Binder recognition of thiamin phosphate synthase

The target is thiamin phosphate synthase from Gammaproteobacteria.

Target sequence: MKLSINCLAYRLSKRVCCICLLLHTSASLTLNENCDPTVRADMERHFLKTVPDNAAYEHDYEGADDMPSHIKSSVLGVSLLLPVRQGRLQLGTWQGIWLGEHRIHGGPRKIIATLQGE

Starting minibinder: ERWELEIEIRPDDDERSMFDVLFFAVTKALSSSSRDGSFSIRWRDDDGNRYLAEARVRSLEDEPRR

Here is the predicted structure of the unmutated complex.
Amino acid sequence: MKLSINCLAYRLSKRVCCICLLLHTSASLTLNENCDPTVRADMERHFLKTVPDNAAYEHDYEGADDMPSHIKSSVLGVSLLLPVRQGRLQLGTWQGIWLGEHRIHGGPRKIIATLQGE
Amino acid sequence: ERWELEIEIRPDDDERSMFDVLFFAVTKALSSSSRDGSFSIRWRDDDGNRYLAEARVRSLEDEPRR
């Protein structure tokens, strides 16, 4: 038991970085609490209030939700740098990776993730 | 060791939402016996929306370095 675990832990204990990029300007990639769905509901309510569809945006050719989605994309971010150890993302107990979809009819979303380590 | 994952997520419903989806794709790539290949993951969120993530995994160890 201990010898088997130590072999895996030594090989998998090397530091690996996971670099993720969301290839869009109207969606987001961030970390937040993933255990209580009310956190997601409260965050959505917050952004509907602070980045409303009905504000006076000059960029308005692509629908009411387009400029709000660009704002949310930049505010929440589109990239993550995550440590990996023992083949696992080193997230805190309550952290999840949030893909934020900020468009109605946003379509498929693409993420590139690169893992590199010794 | 380097891997690259290209992950495409397609929701069945077109609505604004926040999801926890990337963890499955990365975990599956790390547990795969093959560093090259394609796989898909299907799941439902707490609201019942269905998702398909398609990932292409590529090992970068075979490329020359400069």
């Amino acid at each position: 038991m201990k010898l088997s675990i130590n072999c895996l832990a030594y090989r998998l204990s090397k530091r690996v970085c996971c670099i993720c990029l969301l290839l869009h300007t109207s969606a987001s990639l961030t970390l937040n609490e993933n255990c209580d769905p009310t956190v997601r509901a409260d965050m959505e309510r917050h952004f509907l209030k602070t980045v409303p569809d009905n504000a006076a945006y000059e960029h308005d050719y692509e629908g009411a939700d387009d400029m709000p989605s660009h704002i949310k994309s930049s505010v929440l971010g589109v990239s993550l740098l995550l440590p990996v150890r023992q083949g696992r993302l080193q997230l805190g107990t309550w952290q999840g990776i949030w893909l934020g979809e900020h468009r109605i009819h946003g379509g498929p979303r693409k993420i590139i993730a690169t893992l590199q380590g010794e | 060791e380097r891997w690259e994952l290209e992950i495409e997520i397609r929701p069945d419903d077109d609505e604004r939402s926040m999801f926890d989806v990337l963890f499955f794709a990365v975990t599956k790539a790390l547990s795969s016996s093959s560093r090259d290949g394609s796989f898909s993951i299907r799941w439902r969120d707490d609201d019942g929306n269905r998702y398909l993530a398609e990932a292409r995994v590529r090992s970068l160890e075979d490329e020359p370095r400069r």

All structures and binding effects described here come from computation, not measurement.

The first mutant of the binder is R2Q+L5I, in its first strand. R2 rests against target Q116, and L5 forms a backbone hydrogen bond with target A113. The substitutions are predicted to be about neutral for affinity, so the starting design remains the baseline. Q2 adds a hydrogen bond to target Q116 and I5 reaches target L115, but binder E1 loses its salt bridge to target R11, perhaps offsetting these gains.

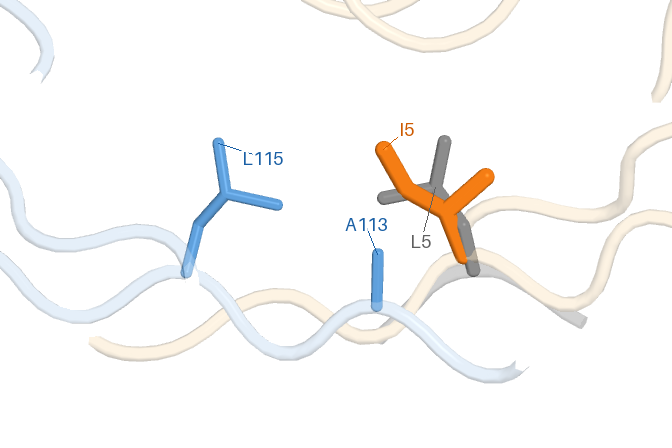
L5I beside target A113 and L115, with the old side chain gray, the new one orange and target residues blue. Each close-up shows one of several predicted models, with close polar atoms joined by dashes; some don't hold up in repeat predictions, and the text doesn't count them.

In E4I+L5P+E6Q, the residues flanking binder L5 also change: both touch target I112, and E6 forms a salt bridge with target K110. The calculations indicate that the set strongly disfavors complex formation. No reliable placement emerges. Proline is the likely cause, since it lacks the amide hydrogen used in strand pairing.

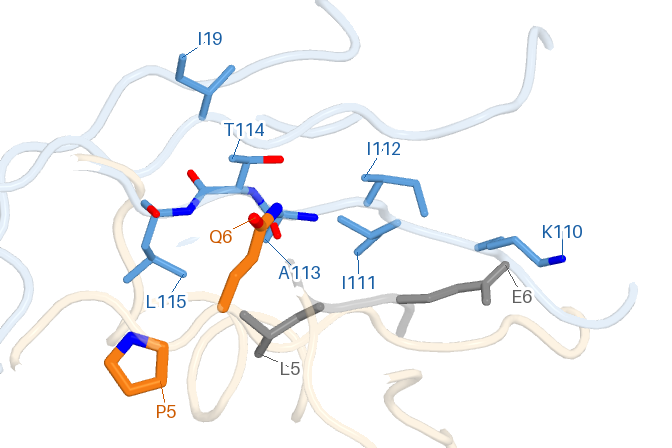
L5P and E6Q overlaid on the baseline pose, along target K110 to L115.

R2I+W3K+D46G replaces side chains that meet target Q116, L115 and R40, respectively. Grafting it onto the baseline leaves the modelled grip about unchanged. I2 and K3 preserve the strand contacts, including backbone pairing with target L115. G46 gives up a salt bridge to target R40, which appears dispensable here.

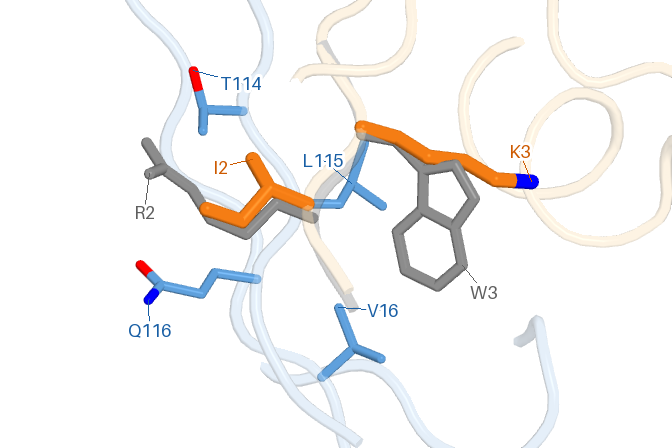
W3K and R2I near target V16, L115 and Q116.

R2P+D14S+L30M alters the contact with target Q116, a loop hydrogen bond to target H105, and helix packing against target G87 and L115. With these mutations introduced, predicted affinity falls. The binder's position becomes too uncertain to assign contacts. Proline may disturb the strand, though removing binder D14 could also contribute.

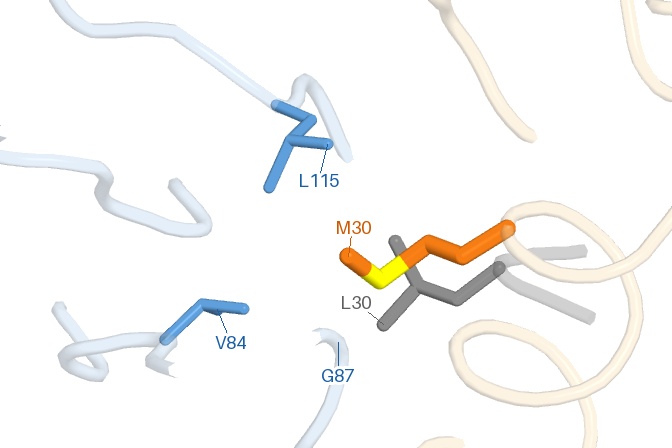
L30M with target V84, G87 and L115.

M18G+D20A lies in the second strand, where M18 touches target W98 and D20 hydrogen-bonds to target N34 and the I97 backbone. After this change, the binder is predicted to hold far more tightly, and the mutant becomes the baseline. G18 and A20 pair with the backbone of target E101 and L99, roles previously held by binder S17 and F19. The F19 ring now nestles among target M43, L76, W98 and their neighbors, while binder D14 gains backbone pairing with target H105. The smaller residues seem to permit a better strand register, although their separate contributions are unknown.

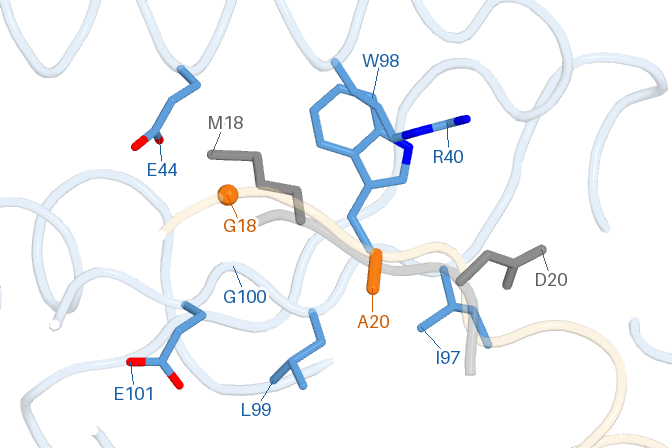
M18G and D20A alongside target I97 to E101, with R40 and E44.

E4L+A20I+D47S changes residues that touch target I112, pair with target L99 and graze target P37, respectively. The substitutions have little net effect on computed affinity and are not retained. I20 keeps the backbone pairing and adds side-chain contact with target L99, so this position apparently need not be small. Binder E6 loses its salt bridge to target K110, which binder E8 now touches.

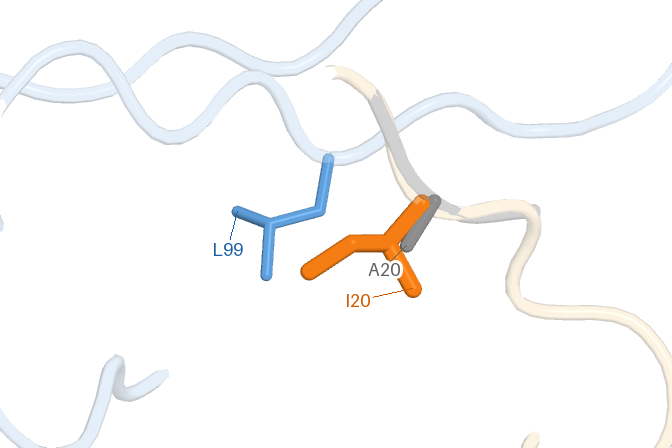
A20I next to target L99.

E4L+F19Q+L22W repeats the mutation beside target I112, replaces the enclosed F19 ring, and enlarges L22, which lies against target I97 and L99. The calculations indicate that complex formation is strongly disfavored. The binder shifts, Q19 only brushes target E101, and W22 pairs with target L99 instead of I97. Since E4L is tolerated in the preceding mutant, the lost ring or the bulky tryptophan is the more probable cause.

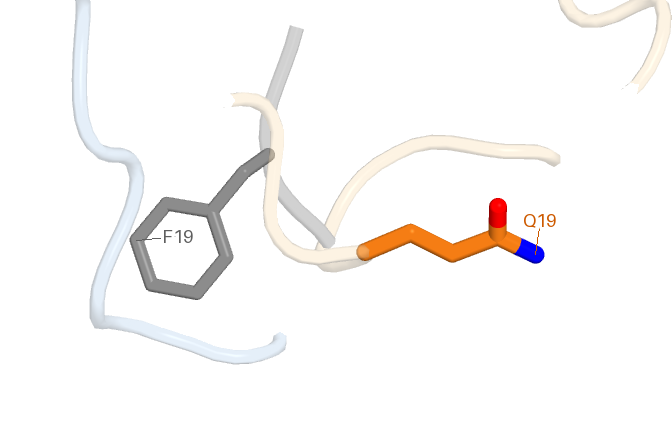
F19Q, with the baseline binder overlaid on the mutant's pose.

In E1L+K28I+L60E, E1 pairs with the backbone of target G117, K28 has no stable partner, and L60 skims target T114. Grafting the set onto the baseline loosens its predicted grip. L1 keeps the pairing, I28 reaches target C7, and E60 makes no lasting contact. The pose shifts and binder V26 leaves target L89, but the contacts single out no one mutation.

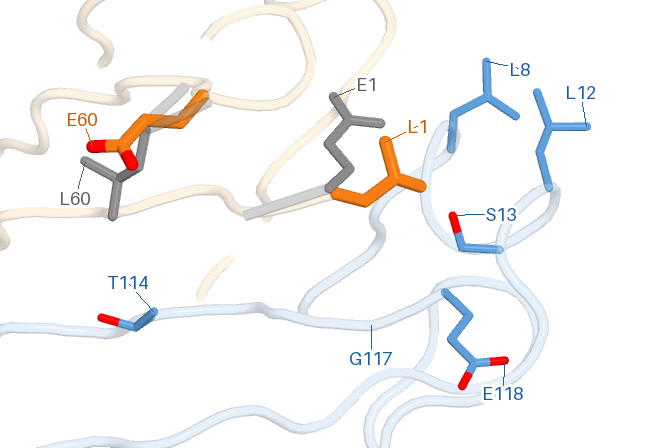
E1L and L60E with target L8, L12, T114 and G117.

G18R+F19E puts charges at the glycine paired with target E101 and at the neighboring phenylalanine in its pocket. With both introduced, computed affinity falls sharply. E19 forms a salt bridge with target R40 but abandons the rest of the pocket, and R18 approaches the like charge of target K72. The binder moves, separating its D14 from target H105. An ion pair seems a poor replacement for aromatic packing here.

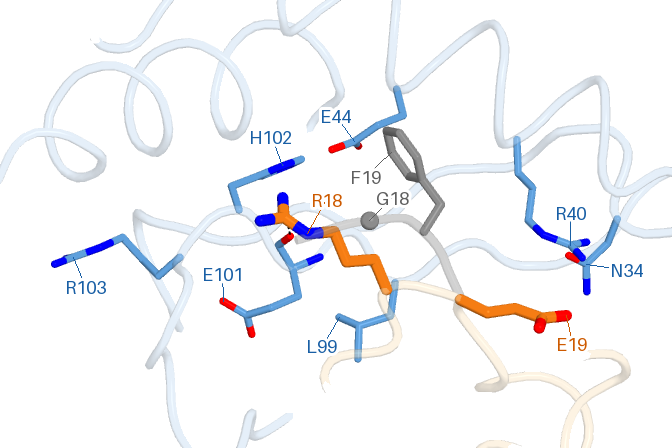
F19E and G18R among target R40, E44, E101 and H102.

V21D+F23R+S33I replaces a strand valine touching target R40 and two helix residues: F23, which grazes target M1, and S33, which has no regular partner. Afterward, the binder is expected to hold more tightly, and this mutant becomes the baseline. D21 hydrogen-bonds to the backbone of target I97. R23 lies along target L91 and G96 and bonds to the backbone of G92 and Q95, while I33 lightly meets target S4 and C7. Polar side chains satisfying exposed backbone groups plausibly explain the gain, though none is tested alone.

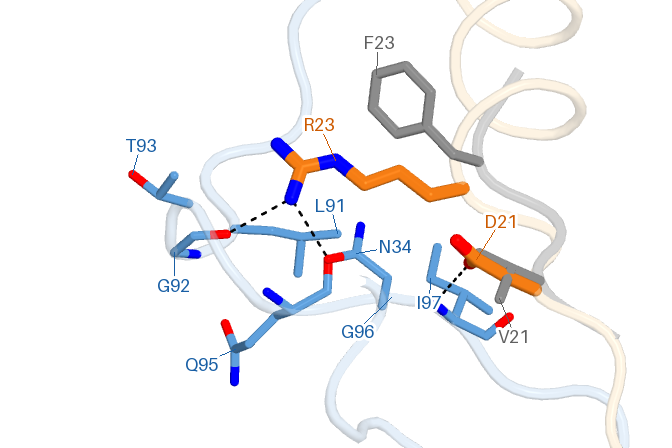
F23R and V21D beside target L91, G92, Q95, G96 and I97.

E1K+L22E changes the terminal residue paired with target G117 and the leucine covering target I97 and L99. The substitutions greatly reduce predicted affinity. Backbone pairing survives at both positions, but E22 no longer packs against target I97. Placing a carboxylate on this nonpolar patch is probably costly, although the terminal charge reversal may contribute.

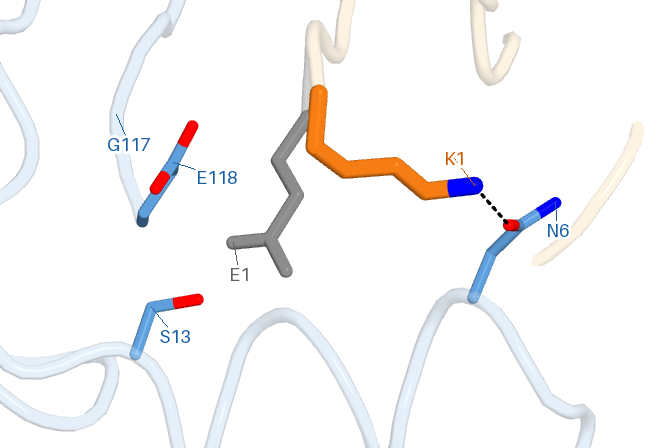
E1K near target N6, S13, G117 and E118.

D14F+D21Y exchanges the aspartates bonded to target H105 and I97 for aromatic residues. The calculations indicate that this strongly disfavors the complex. F14 finds no stable partner. Y21 contacts target N34, R40 and W98 and hydrogen-bonds to R40, but lacks the bond to I97. The added packing apparently cannot repay the lost polar anchors.

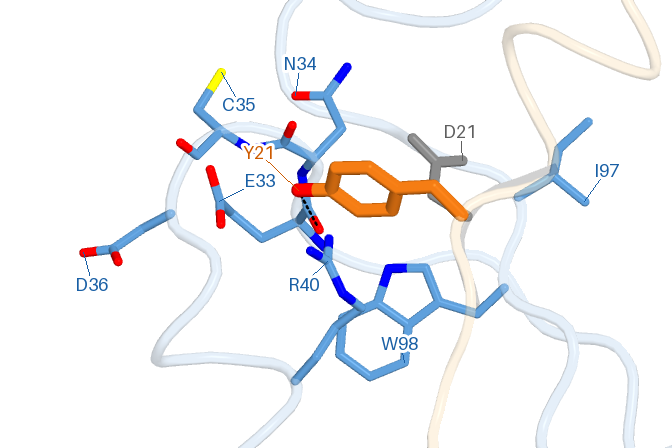
D21Y among target N34, R40, I97 and W98.

In E4I+L30I+D46S, E4 hydrogen-bonds to target T114, L30 rests on target L89 and L115, and D46 forms a salt bridge with target R40. Grafting these mutations onto the baseline leaves the computed grip much the same, and they are not kept. I4 makes only glancing contacts, I30 additionally reaches target V84, and S46 hydrogen-bonds to target R40. Modest gains and losses may cancel.

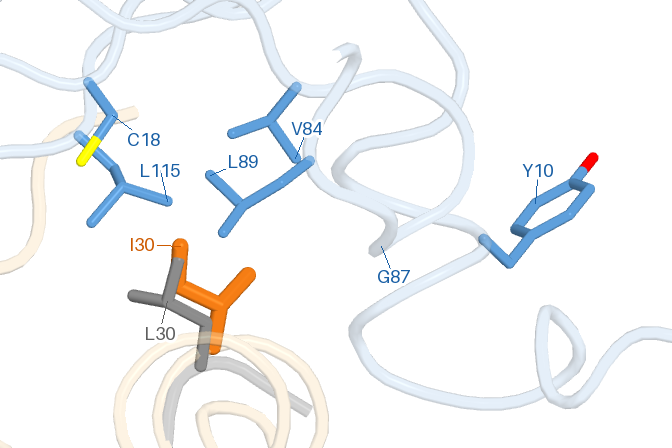
L30I among target V84, L89 and L115.

E6Y+R10W+D21W places aromatics at residues that touch target I112 and P108 and bond to target I97. With them introduced, predicted affinity drops steeply. Y6 skims target I111 and W10 stays on target P108. W21 meets target N34, R40 and G96 without the aspartate's hydrogen bond, and binder R23 loses its hold on target L91 and G92. As with tyrosine, a large ring at position 21 may disrupt the local polar fit.

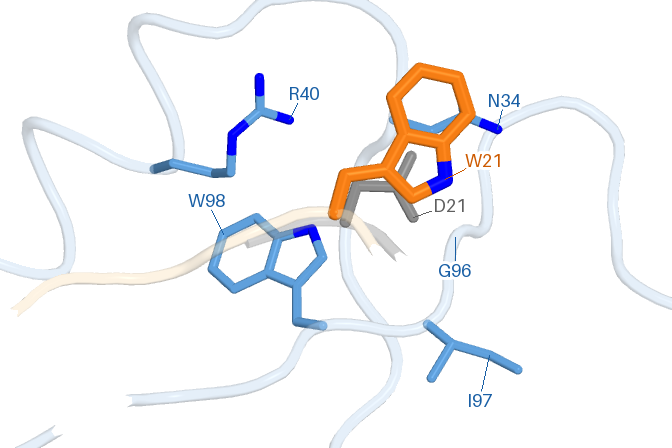
D21W with target N34, R40, G96 and I97.

E6N+R16L changes a strand residue lying on target I112 and a loop residue that only brushes target E101, R103 and I104. The mutant is modelled to hold about as tightly as the baseline, which stays in place. Both new side chains make marginal contact and nearby loop contacts rearrange, suggesting that neither original side chain is essential.

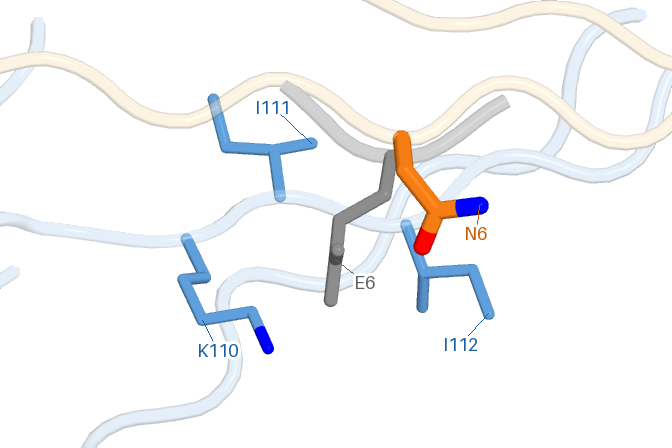
E6N beside target K110, I111 and I112.

In E1G+V26M+S31E, E1 pairs with target G117, V26 touches target I97, and the S31 backbone hydrogen-bonds to target R11. The substitutions enhance predicted affinity and pass into the baseline. G1 and M26 keep the same partners, while E31 grazes target G87 and R88. Elsewhere, binder W3 gains a hydrogen bond to target N6, and binder L30 and D36 reach target C18 and C7, respectively. The benefit may come from subtle reseating, since contacts at the mutated sites do not explain it.

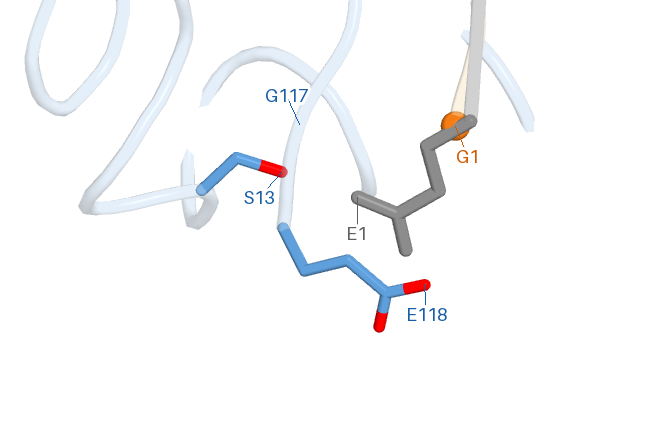
E1G near target S13, G117 and E118.

E4L+D14S removes the carboxylates that hydrogen-bond to target T114 and H105. The calculations indicate that the pair disfavors complex formation. L4 still touches target I112, but S14 has no persistent contact, even through its backbone. Given the earlier tolerance of E4L, release of the loop from target H105 is the likelier explanation.

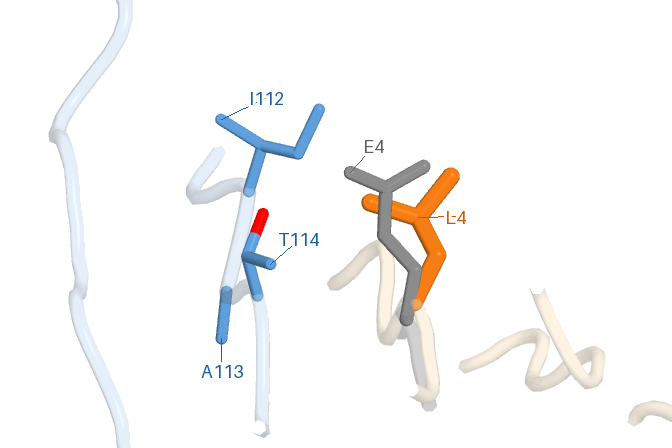
E4L beside target I112, A113 and T114.

D14N+G18I+E31L alters the anchor on target H105, the glycine paired with target E101, and a light contact with target G87 and R88. After these mutations, the binder is predicted to hold far more loosely than the baseline. N14 only brushes target I104 and H105, and L31 has no stable partner. I18 keeps its backbone pairing, but binder E15 and S17 lose contacts with target H105 and E44, respectively. Lost charge at position 14, added bulk at 18, or both may unsettle the loop.

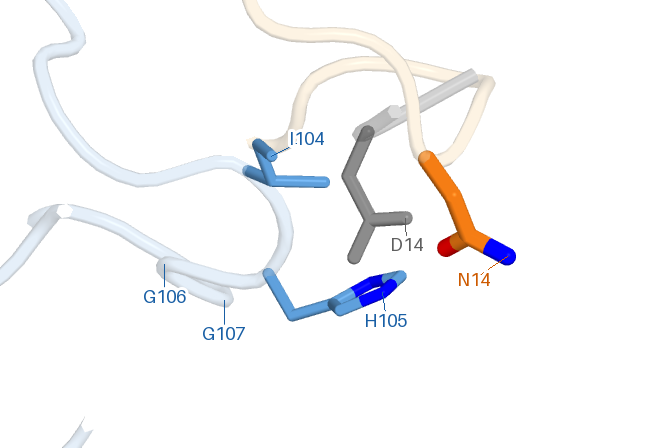
D14N near target I104 to G107.

The best design overall combines M18G+D20A, V21D+F23R+S33I and E1G+V26M+S31E. Its interface is modelled with confidence, and its predicted binding is far better than that of the starting design.

Final sequence: GRWELEIEIRPDDDERSGFADLRFAMTKALESISRDGSFSIRWRDDDGNRYLAEARVRSLEDEPRR

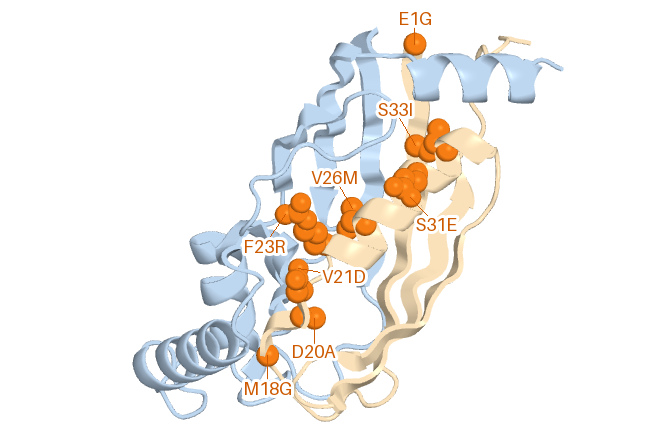
The final complex, with the target pale blue, the binder pale orange and side chains that differ from the start as orange spheres.

The predictions favor a binder that pairs backbone to backbone with two target segments: binder positions 1 to 9 along target R109 to G117, and positions 18 to 22 along target I97 to E101. The first strand accepts varied side chains, though both mutants containing proline fare poorly. The second segment is more selective. It favors glycine at 18, phenylalanine at 19 for the pocket around target M43, L76 and W98, aspartate at 21 for the target I97 backbone, and leucine at 22 over target I97 and L99. Position 20 accepts alanine or isoleucine.

Around these strands, the favored designs have aspartate at 14 against target H105, arginine at 23 against the backbone of target G92 and Q95, and nonpolar residues at 26 and 30. Because the mutations come in groups, these individual preferences remain inferences. The predictions argue against replacing binder D14, enlarging G18, making position 19 polar, placing aromatics at 21, or putting a charge or a large ring at 22, even where the replacement makes new contacts of its own.